Client: The target is an MPN domain-containing protein from Pontiella, possibly just one domain of it: MVLRLETELMVRESEIDGTLITSPEHVENCLGELKSAAQECFCLLAINAKQRLIEKHIVSLGTLTSALVHPREVFRCLLMCSAASVILVHNHPSGDPAPSAEDIKITRQLVSAGEIMGIKVLDHVILGETALSLREAGLVKF

The starting nanobody, numbered sequentially like the target, is: QVQLVESGGGLVQVGGSLRLSCVVSGSFEDIYFMGWYRQAPGKRREMVADIYYNGLTVYAGSVKGRFTISRDNAKKTSYLQMNNVKPEDTGVYYCRLVSDDEYWGQGTQVTVSS

Backbone model:
């Protein structure tokens, strides 16, 4: 059986031009369409050493769990595009940008995996009515 | 076991003020954030305000500038100061605490009357 990765096919990379990503507002500009999505989507912003966007990936659709957002899948995508770092992004269709306990748990797992893989997780941004940065909120040590 | 008990709800006139309190009891390691949510009849529960461990606050657009969330860590208490209340603020207000698990209070009724 040949496994096909369909994640890149779900994301159009129309804005991959070395855009500088330094703040949650830049994340909103890159992935604003997730705010109106009917279900939760978990996405990666793959970034080079100069903090410029090189690729966007949708990793998961539906309610986030550690089984659906596994380090294996996340870091496979990031290694394939030679990312130096990554920003994690997902939306809450309810409009409430506050993280669940599971969101925090998943984030910590990915931060730890990123340290081992040499691809630093810089932040996790939740898109609701507004954007919430887990780094700015002090919820996870990045 | 963690328990959240809300108090301070009641009847308030349009334009008036009300202060809600949420006292947390039980054993838990770290609070990531606390929040206030509300539910009007026939509507889903919505976020009103959150206060994070480092002091960052987030408000729903409908209450920004009128409500203030705060916390007293020594008393393990969260407060919601409701000023210039409107009829649409009527509903059951729930306290939320997020740590390694999520906890909710039983709710306190706020009714805004003209």
């Amino acid at each position: 059986m040949v496994l096909r990765l369909e994640t890149e096919l779900m994301v159009r990379e129309s804005e991959i031009d070395g855009t500088l990503i330094t703040s949650p507002e830049h994340v909103e500009n890159c992935l604003g369409e997730l705010k109106s999505a009917a279900q939760e989507c978990f996405c990666l912003l793959a970034i080079n050493a100069k903090q410029r966007l090189i690729e966007k990936h949708i990793v998961s659709l539906g309610t986030l769990t550690s089984a659906l957002v596994h380090p294996r899948e996340v870091f496979r995508c990031l290694l394939m595009c030679s990312a130096a770092s990554v920003i994690l992004v997902h939306n809450h269709p309810s409009g409430d940008p506050a993280p669940s306990a599971e969101d925090i748990k998943i984030t910590r797992q990915l931060v730890s995996a990123g340290e081992i893989m040499g691809i630093k997780v810089l932040d996790h941004v939740i898109l609701g009515e507004t954007a919430l940065s887990l780094r700015e909120a002090g919820l996870v040590k990045f | 076991q963690v328990q959240l008990v809300e108090s301070g709800g009641g009847l308030v006139q349009v334009g008036g003020s009300l202060r809600l309190s949420c006292v947390v009891s039980g054993s838990f390691e770290d609070i990531y954030f606390m929040g206030w949510y509300r539910q009007a009849p026939g509507k889903r529960r919505e976020m009103v305000a959150d206060i994070y461990y480092n002091g960052l606050t987030v408000y729903a657009g409908s209450v920004k500038g009128r409500f203030t969330i705060s916390r007293d860590n020594a008393k393990k208490t969260s407060y919601l100061q409701m000023n210039n209340v409107k009829p649409e603020d009527t509903g059951v207000y729930y306290c939320r605490l997020v740590s390694d698990d999520e906890y909710w209070g039983q709710g306190t009724q706020v009714t805004v009357s003209s």

All structures and changes in binding here are computed, not measured.

Classify the effect on binding of Y to V at position 32 with N to Y at position 54.

Consultant: Greatly decreased, the prediction says. In the parent sequence, Y32 in CDR1 rests against the target's I104, R108 and L139 and hydrogen-bonds to R108. N54 in CDR2 hydrogen-bonds to the backbone of target E136 and A137. The variant has no reliable pose, perhaps because it disturbs two anchors at once.

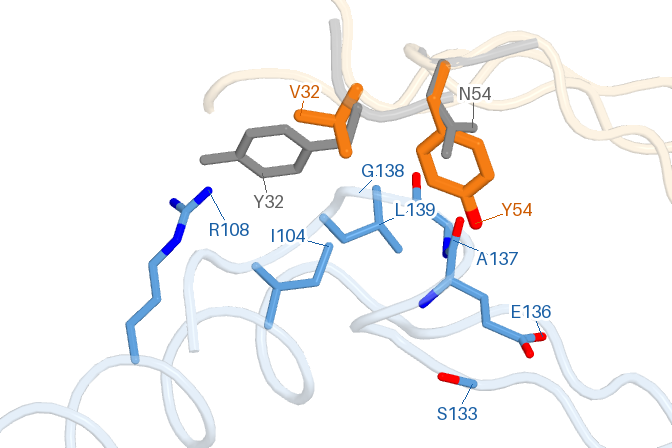
Y to V at position 32 and N to Y at position 54, overlaid on the parent's pose near target R108 and A137, with old side chains gray, new ones orange and target residues blue. Here and below, any dashes link polar atoms that lie close in one sampled model; the text goes by what most predictions agree on, which may be fewer bonds.

Client: Tell me whether F to Y at position 33 with Y to N at position 53 affects binding.

Consultant: It seems to: predicted binding improves, and this becomes the parent sequence. Y33 keeps phenylalanine's packing against target A98 and P99 and adds a hydrogen bond to the P99 backbone, plausibly through its hydroxyl. Neither residue at binder position 53 makes steady contact, though that substitution may still contribute.

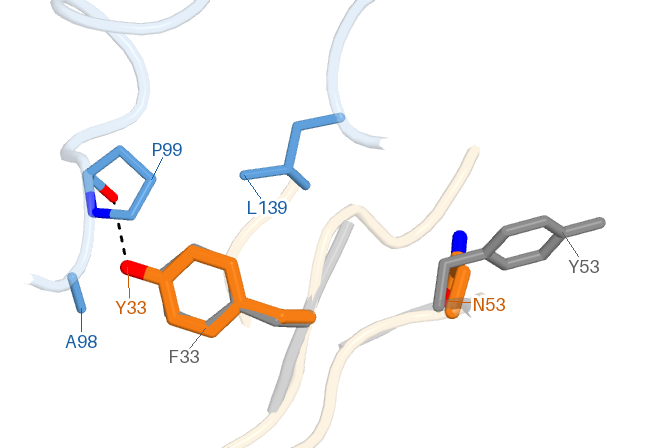
F to Y at position 33 and Y to N at position 53, with target A98 and P99.

Client: What do L to V at position 56 and D to S at position 100 do to affinity?

Consultant: They reduce predicted affinity, so the parent stays. Binder L56 lies against target A137, whereas the shorter valine only grazes E136. In CDR3, D100 has a backbone hydrogen bond to target K105, which serine loses. Binder V98 gains packing on target A101, apparently too little to compensate.

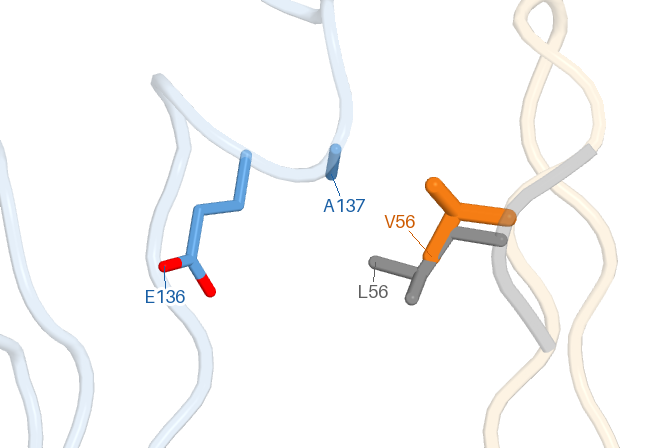
L to V at position 56, near target E136 and A137.

Client: How would you classify Y to A at position 52 with E to K at position 102?

Consultant: As a large predicted decrease, with no dependable pose. The parent's Y52 sits against target P99, L132, A137 and L139, a hydrophobic patch that alanine is probably too small to cover. Its E102 hydrogen-bonds to the backbone of target A101, and lysine reverses that residue's charge. Either could be responsible.

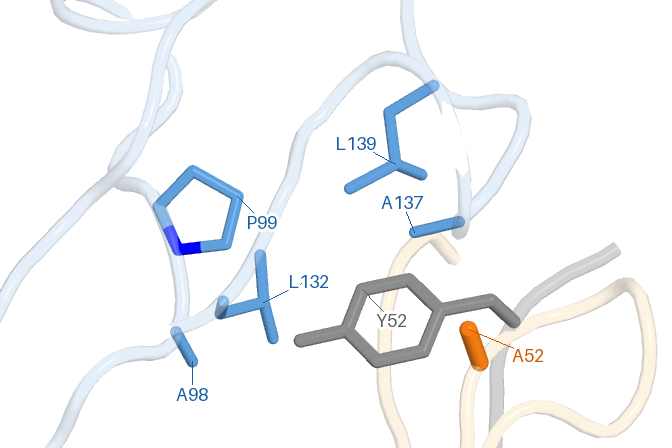
Y to A at position 52, beside target P99, L132, A137 and L139.

Client: Does D to Y at position 50 with R to H at position 96 affect binding?

Consultant: It appears to: modelled binding weakens sharply. Binder D50 sits near target D96, a pairing of like charges, and tyrosine replaces that with a hydrogen bond to D96 and packing on A98. Meanwhile, histidine loses binder R96's faint contacts with those two residues, binder Y32 leaves target L139, and binder V98 gains target A101. The contacts don't explain so large a drop.

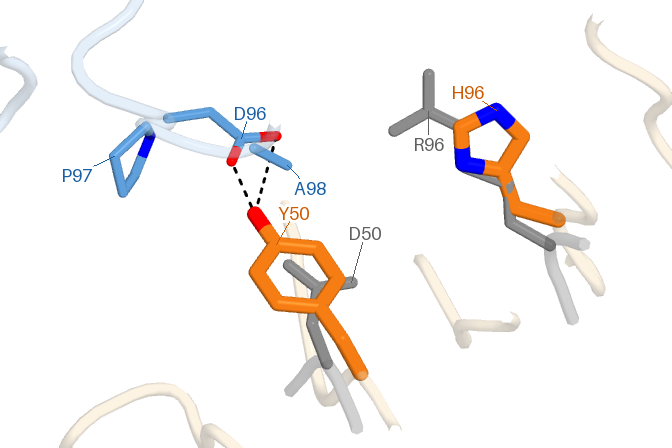
D to Y at position 50 and R to H at position 96, near target D96 and A98.

Client: What happens to affinity with Y to K at position 52 and V to L at position 98?

Consultant: It is predicted to fall steeply, and no pose is trustworthy. Lysine would bring a charge to the hydrophobic patch that binder Y52 covers, probably a poor match. Binder V98 only brushes target P99 and A101 in the parent, but a bulkier leucine could also hurt.

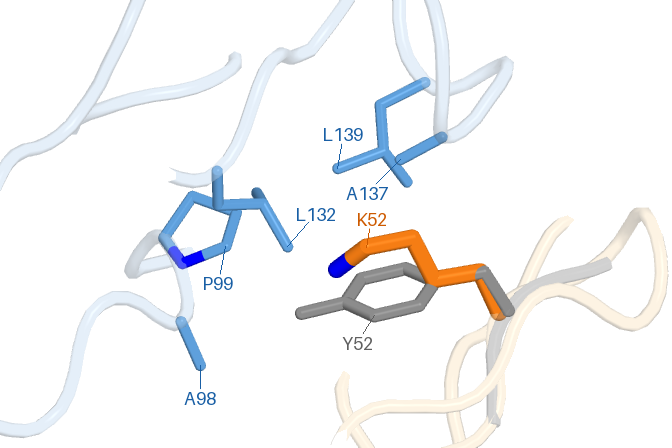
Y to K at position 52, overlaid on the parent's pose by target L132, A137 and L139.

Client: Classify Y to E at position 32 with D to E at position 100.

Consultant: Predicted binding is increased, and both substitutions enter the parent sequence. E32 gives up tyrosine's contact with target L139 but keeps I104, and forms a salt bridge with R108 in place of the hydrogen bond. Binder E100 loses the backbone bond to target K105 here, while binder V98 settles against target A101. The charge pairing is a plausible, though not isolated, source of the gain.

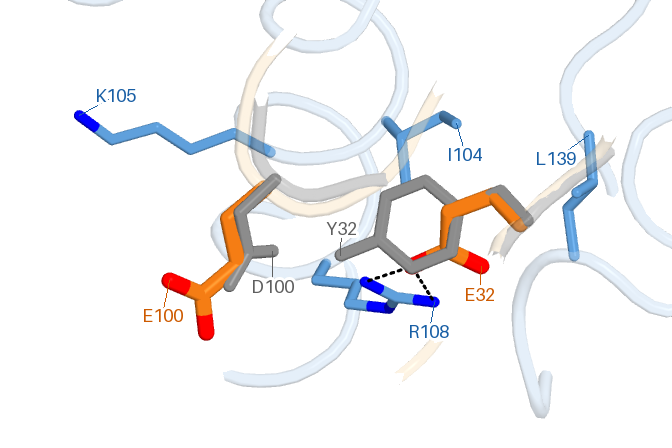
Y to E at position 32 and D to E at position 100, with target I104, K105 and R108.

Client: Tell me whether Y to F at position 52 with R to P at position 96 matters.

Consultant: It seems to: expected binding is far weaker, with no convincing pose. Phenylalanine keeps the ring that the parent's Y52 lays on target L132, A137 and L139, dropping only the hydroxyl. Binder R96 touches the target lightly, but proline could distort the base of CDR3, so this doesn't show that the hydroxyl is essential.

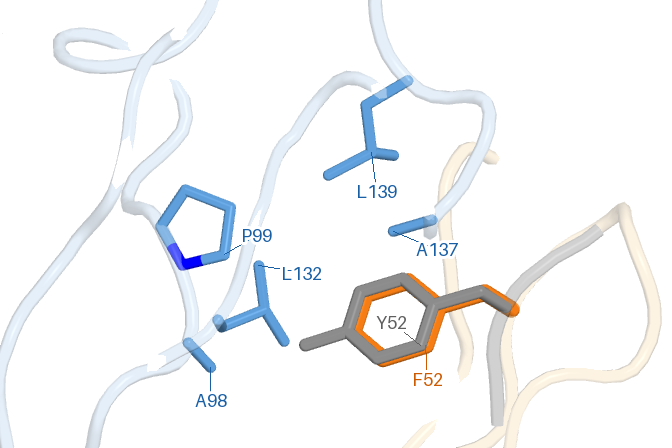
Y to F at position 52, overlaid on the parent's pose near target L132, A137 and L139.

Client: What do E to Y at position 32 and Y to F at position 33 do to affinity?

Consultant: They lower it in the prediction, so the parent keeps E32 and Y33. Y32 regains its broad packing but trades the salt bridge with target R108 for a hydrogen bond, and F33 loses the bond to the target's P99 backbone. A new backbone bond from binder G61 to target E129 doesn't rescue the variant. The two polar links together seem worth more than the extra packing.

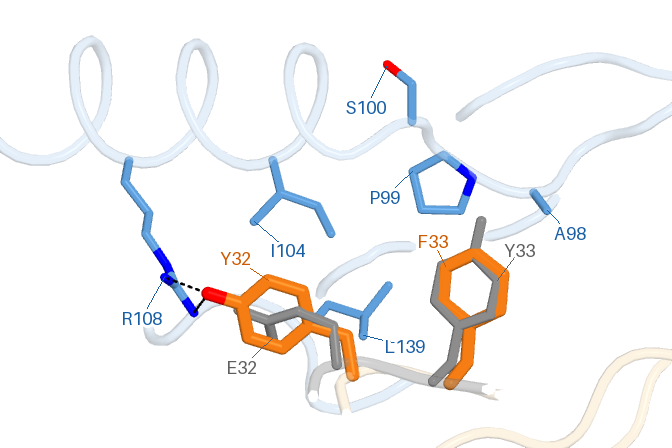
E to Y at position 32 and Y to F at position 33, with target P99, I104 and R108.

Client: Classify the effect of Y to M at position 52 with E to Y at position 102.

Consultant: Predicted binding is much decreased, and the pose is uncertain. Methionine is hydrophobic but lacks the flat ring that the parent's Y52 presents to target L132, A137 and L139. Tyrosine replaces an acid that touches target S100 and bonds to the A101 backbone. Binder Y52 looks hard to replace, though each replacement comes with another substitution.

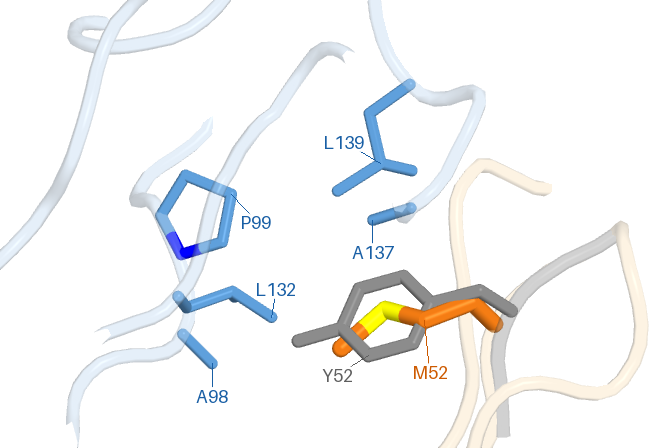
Y to M at position 52, beside target L132, A137 and L139.

Client: Is binding affected by R to K at position 96 with E to D at position 102?

Consultant: Apparently so: computed binding improves, making this the parent sequence. Binder R96 skims target D96, A98, P99 and S100, while lysine skims only D96. Binder D102 keeps glutamate's packing on target S100 and its bond to the A101 backbone. Both charges are preserved, and the contacts offer no clear reason for the gain.

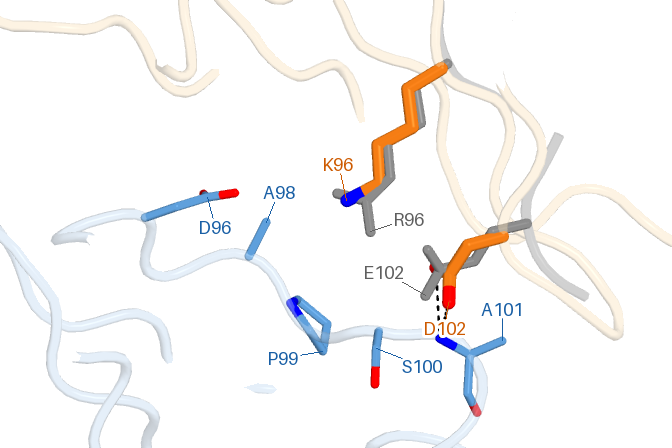
R to K at position 96 and E to D at position 102, with target D96, S100 and A101.

Client: What do Y to M at position 33 and N to E at position 54 do to affinity?

Consultant: They cut predicted affinity heavily. M33 keeps target A98 but loses both the packing and the hydrogen bond at P99. E54 rests on target G138 and loses asparagine's bonds to the E136 and A137 backbone, perhaps because glutamate cannot donate hydrogen bonds as an amide does. Binder Y52 also loses target A137.

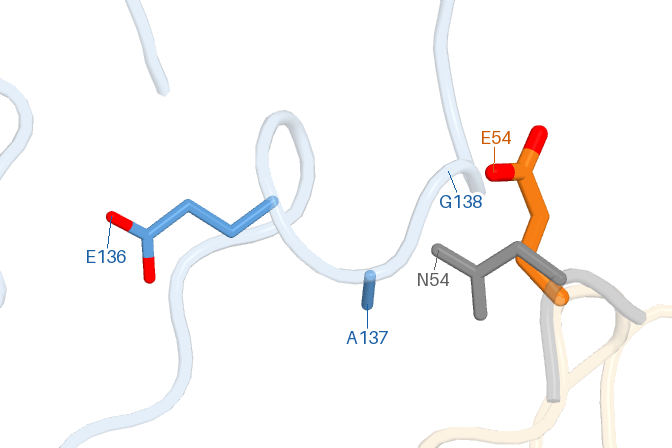
N to E at position 54, near target E136, A137 and G138.

Client: How do you classify E to D at position 32 with N to R at position 54?

Consultant: As a predicted decrease, so the parent stands. D32 keeps the salt bridge with target R108 and the contact with I104, and adds L139. R54, like glutamate, moves to target G138 and loses the backbone bonds, making it the likelier cause. Arginine can donate hydrogen bonds, so asparagine's compact shape probably matters too.

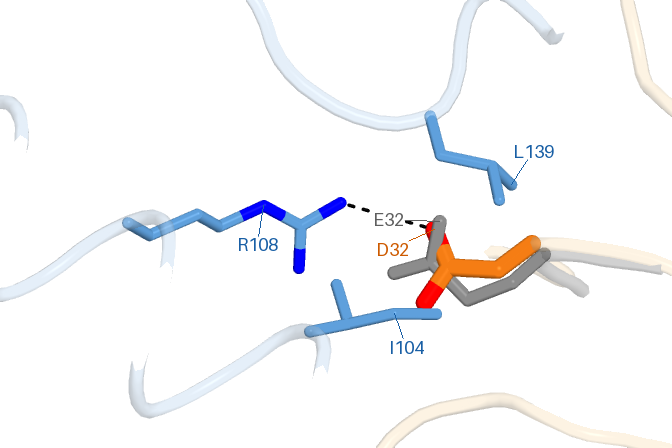
E to D at position 32, with target I104, R108 and L139.

Client: Tell me whether D to S at position 101 with D to E at position 102 affects binding.

Consultant: It doesn't appear to: predicted binding is about the same, and the parent is retained. At binder position 101, either residue just brushes target A101. At position 102, either acid lies against target S100 and bonds to the A101 backbone, which suggests both lengths fit.

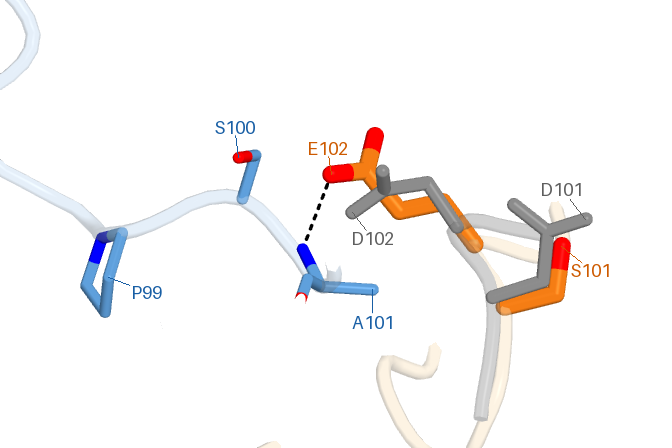
D to S at position 101 and D to E at position 102, near target S100 and A101.

Client: What do N to V at position 54 and V to F at position 58 do to affinity?

Consultant: They greatly reduce predicted affinity, and the nanobody adopts a different pose. V54 loses asparagine's bonds to target E136 and A137, making a backbone bond to Q51 instead. Binder V58 only grazes target L132, whereas F58 lies against P24, L122, D123, R135 and E136. Those new contacts belong to another arrangement and apparently don't make up for the old one.

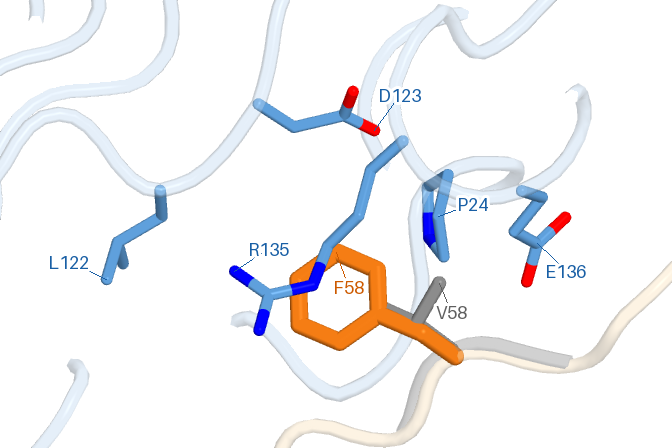
V to F at position 58, with the parent overlaid on the new pose near target P24, L122 and R135.

Client: Which design comes out best, and what does this target want?

Consultant: The best carries E32, Y33, N53, K96, E100 and D102. It has a confident modelled interface and is predicted to bind far better than the starting nanobody: QVQLVESGGGLVQVGGSLRLSCVVSGSFEDIEYMGWYRQAPGKRREMVADIYNNGLTVYAGSVKGRFTISRDNAKKTSYLQMNNVKPEDTGVYYCKLVSEDDYWGQGTQVTVSS

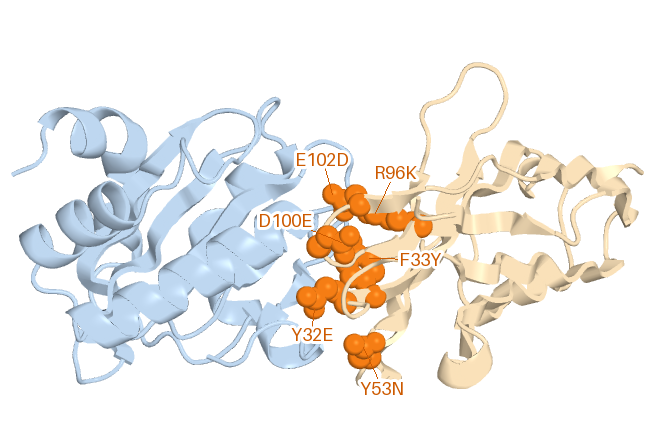
The final complex, with the target pale blue, the binder pale orange and side chains that differ from the start as orange spheres.

The predictions favor an acid at binder position 32 to pair with target R108, and tyrosine at 33 to cover A98 and P99 while bonding to the backbone. In CDR2, they favor Y52 on the hydrophobic L132, A137 and L139, N54 for the backbone of E136 and A137, and L56 against A137.

The favored design also keeps framework Y37 and M47 against target D96. In CDR3, V98 rests on target A101, E100 makes a backbone bond to K105 in the final model, and either acid at 102 reaches S100 and A101.

Every variant replacing binder Y52 or N54 fares worse, so avoid changing those, and be wary of histidine or proline at 96 or bulk at 50 and 58. Because the substitutions come in pairs, these preferences for individual positions remain inferences.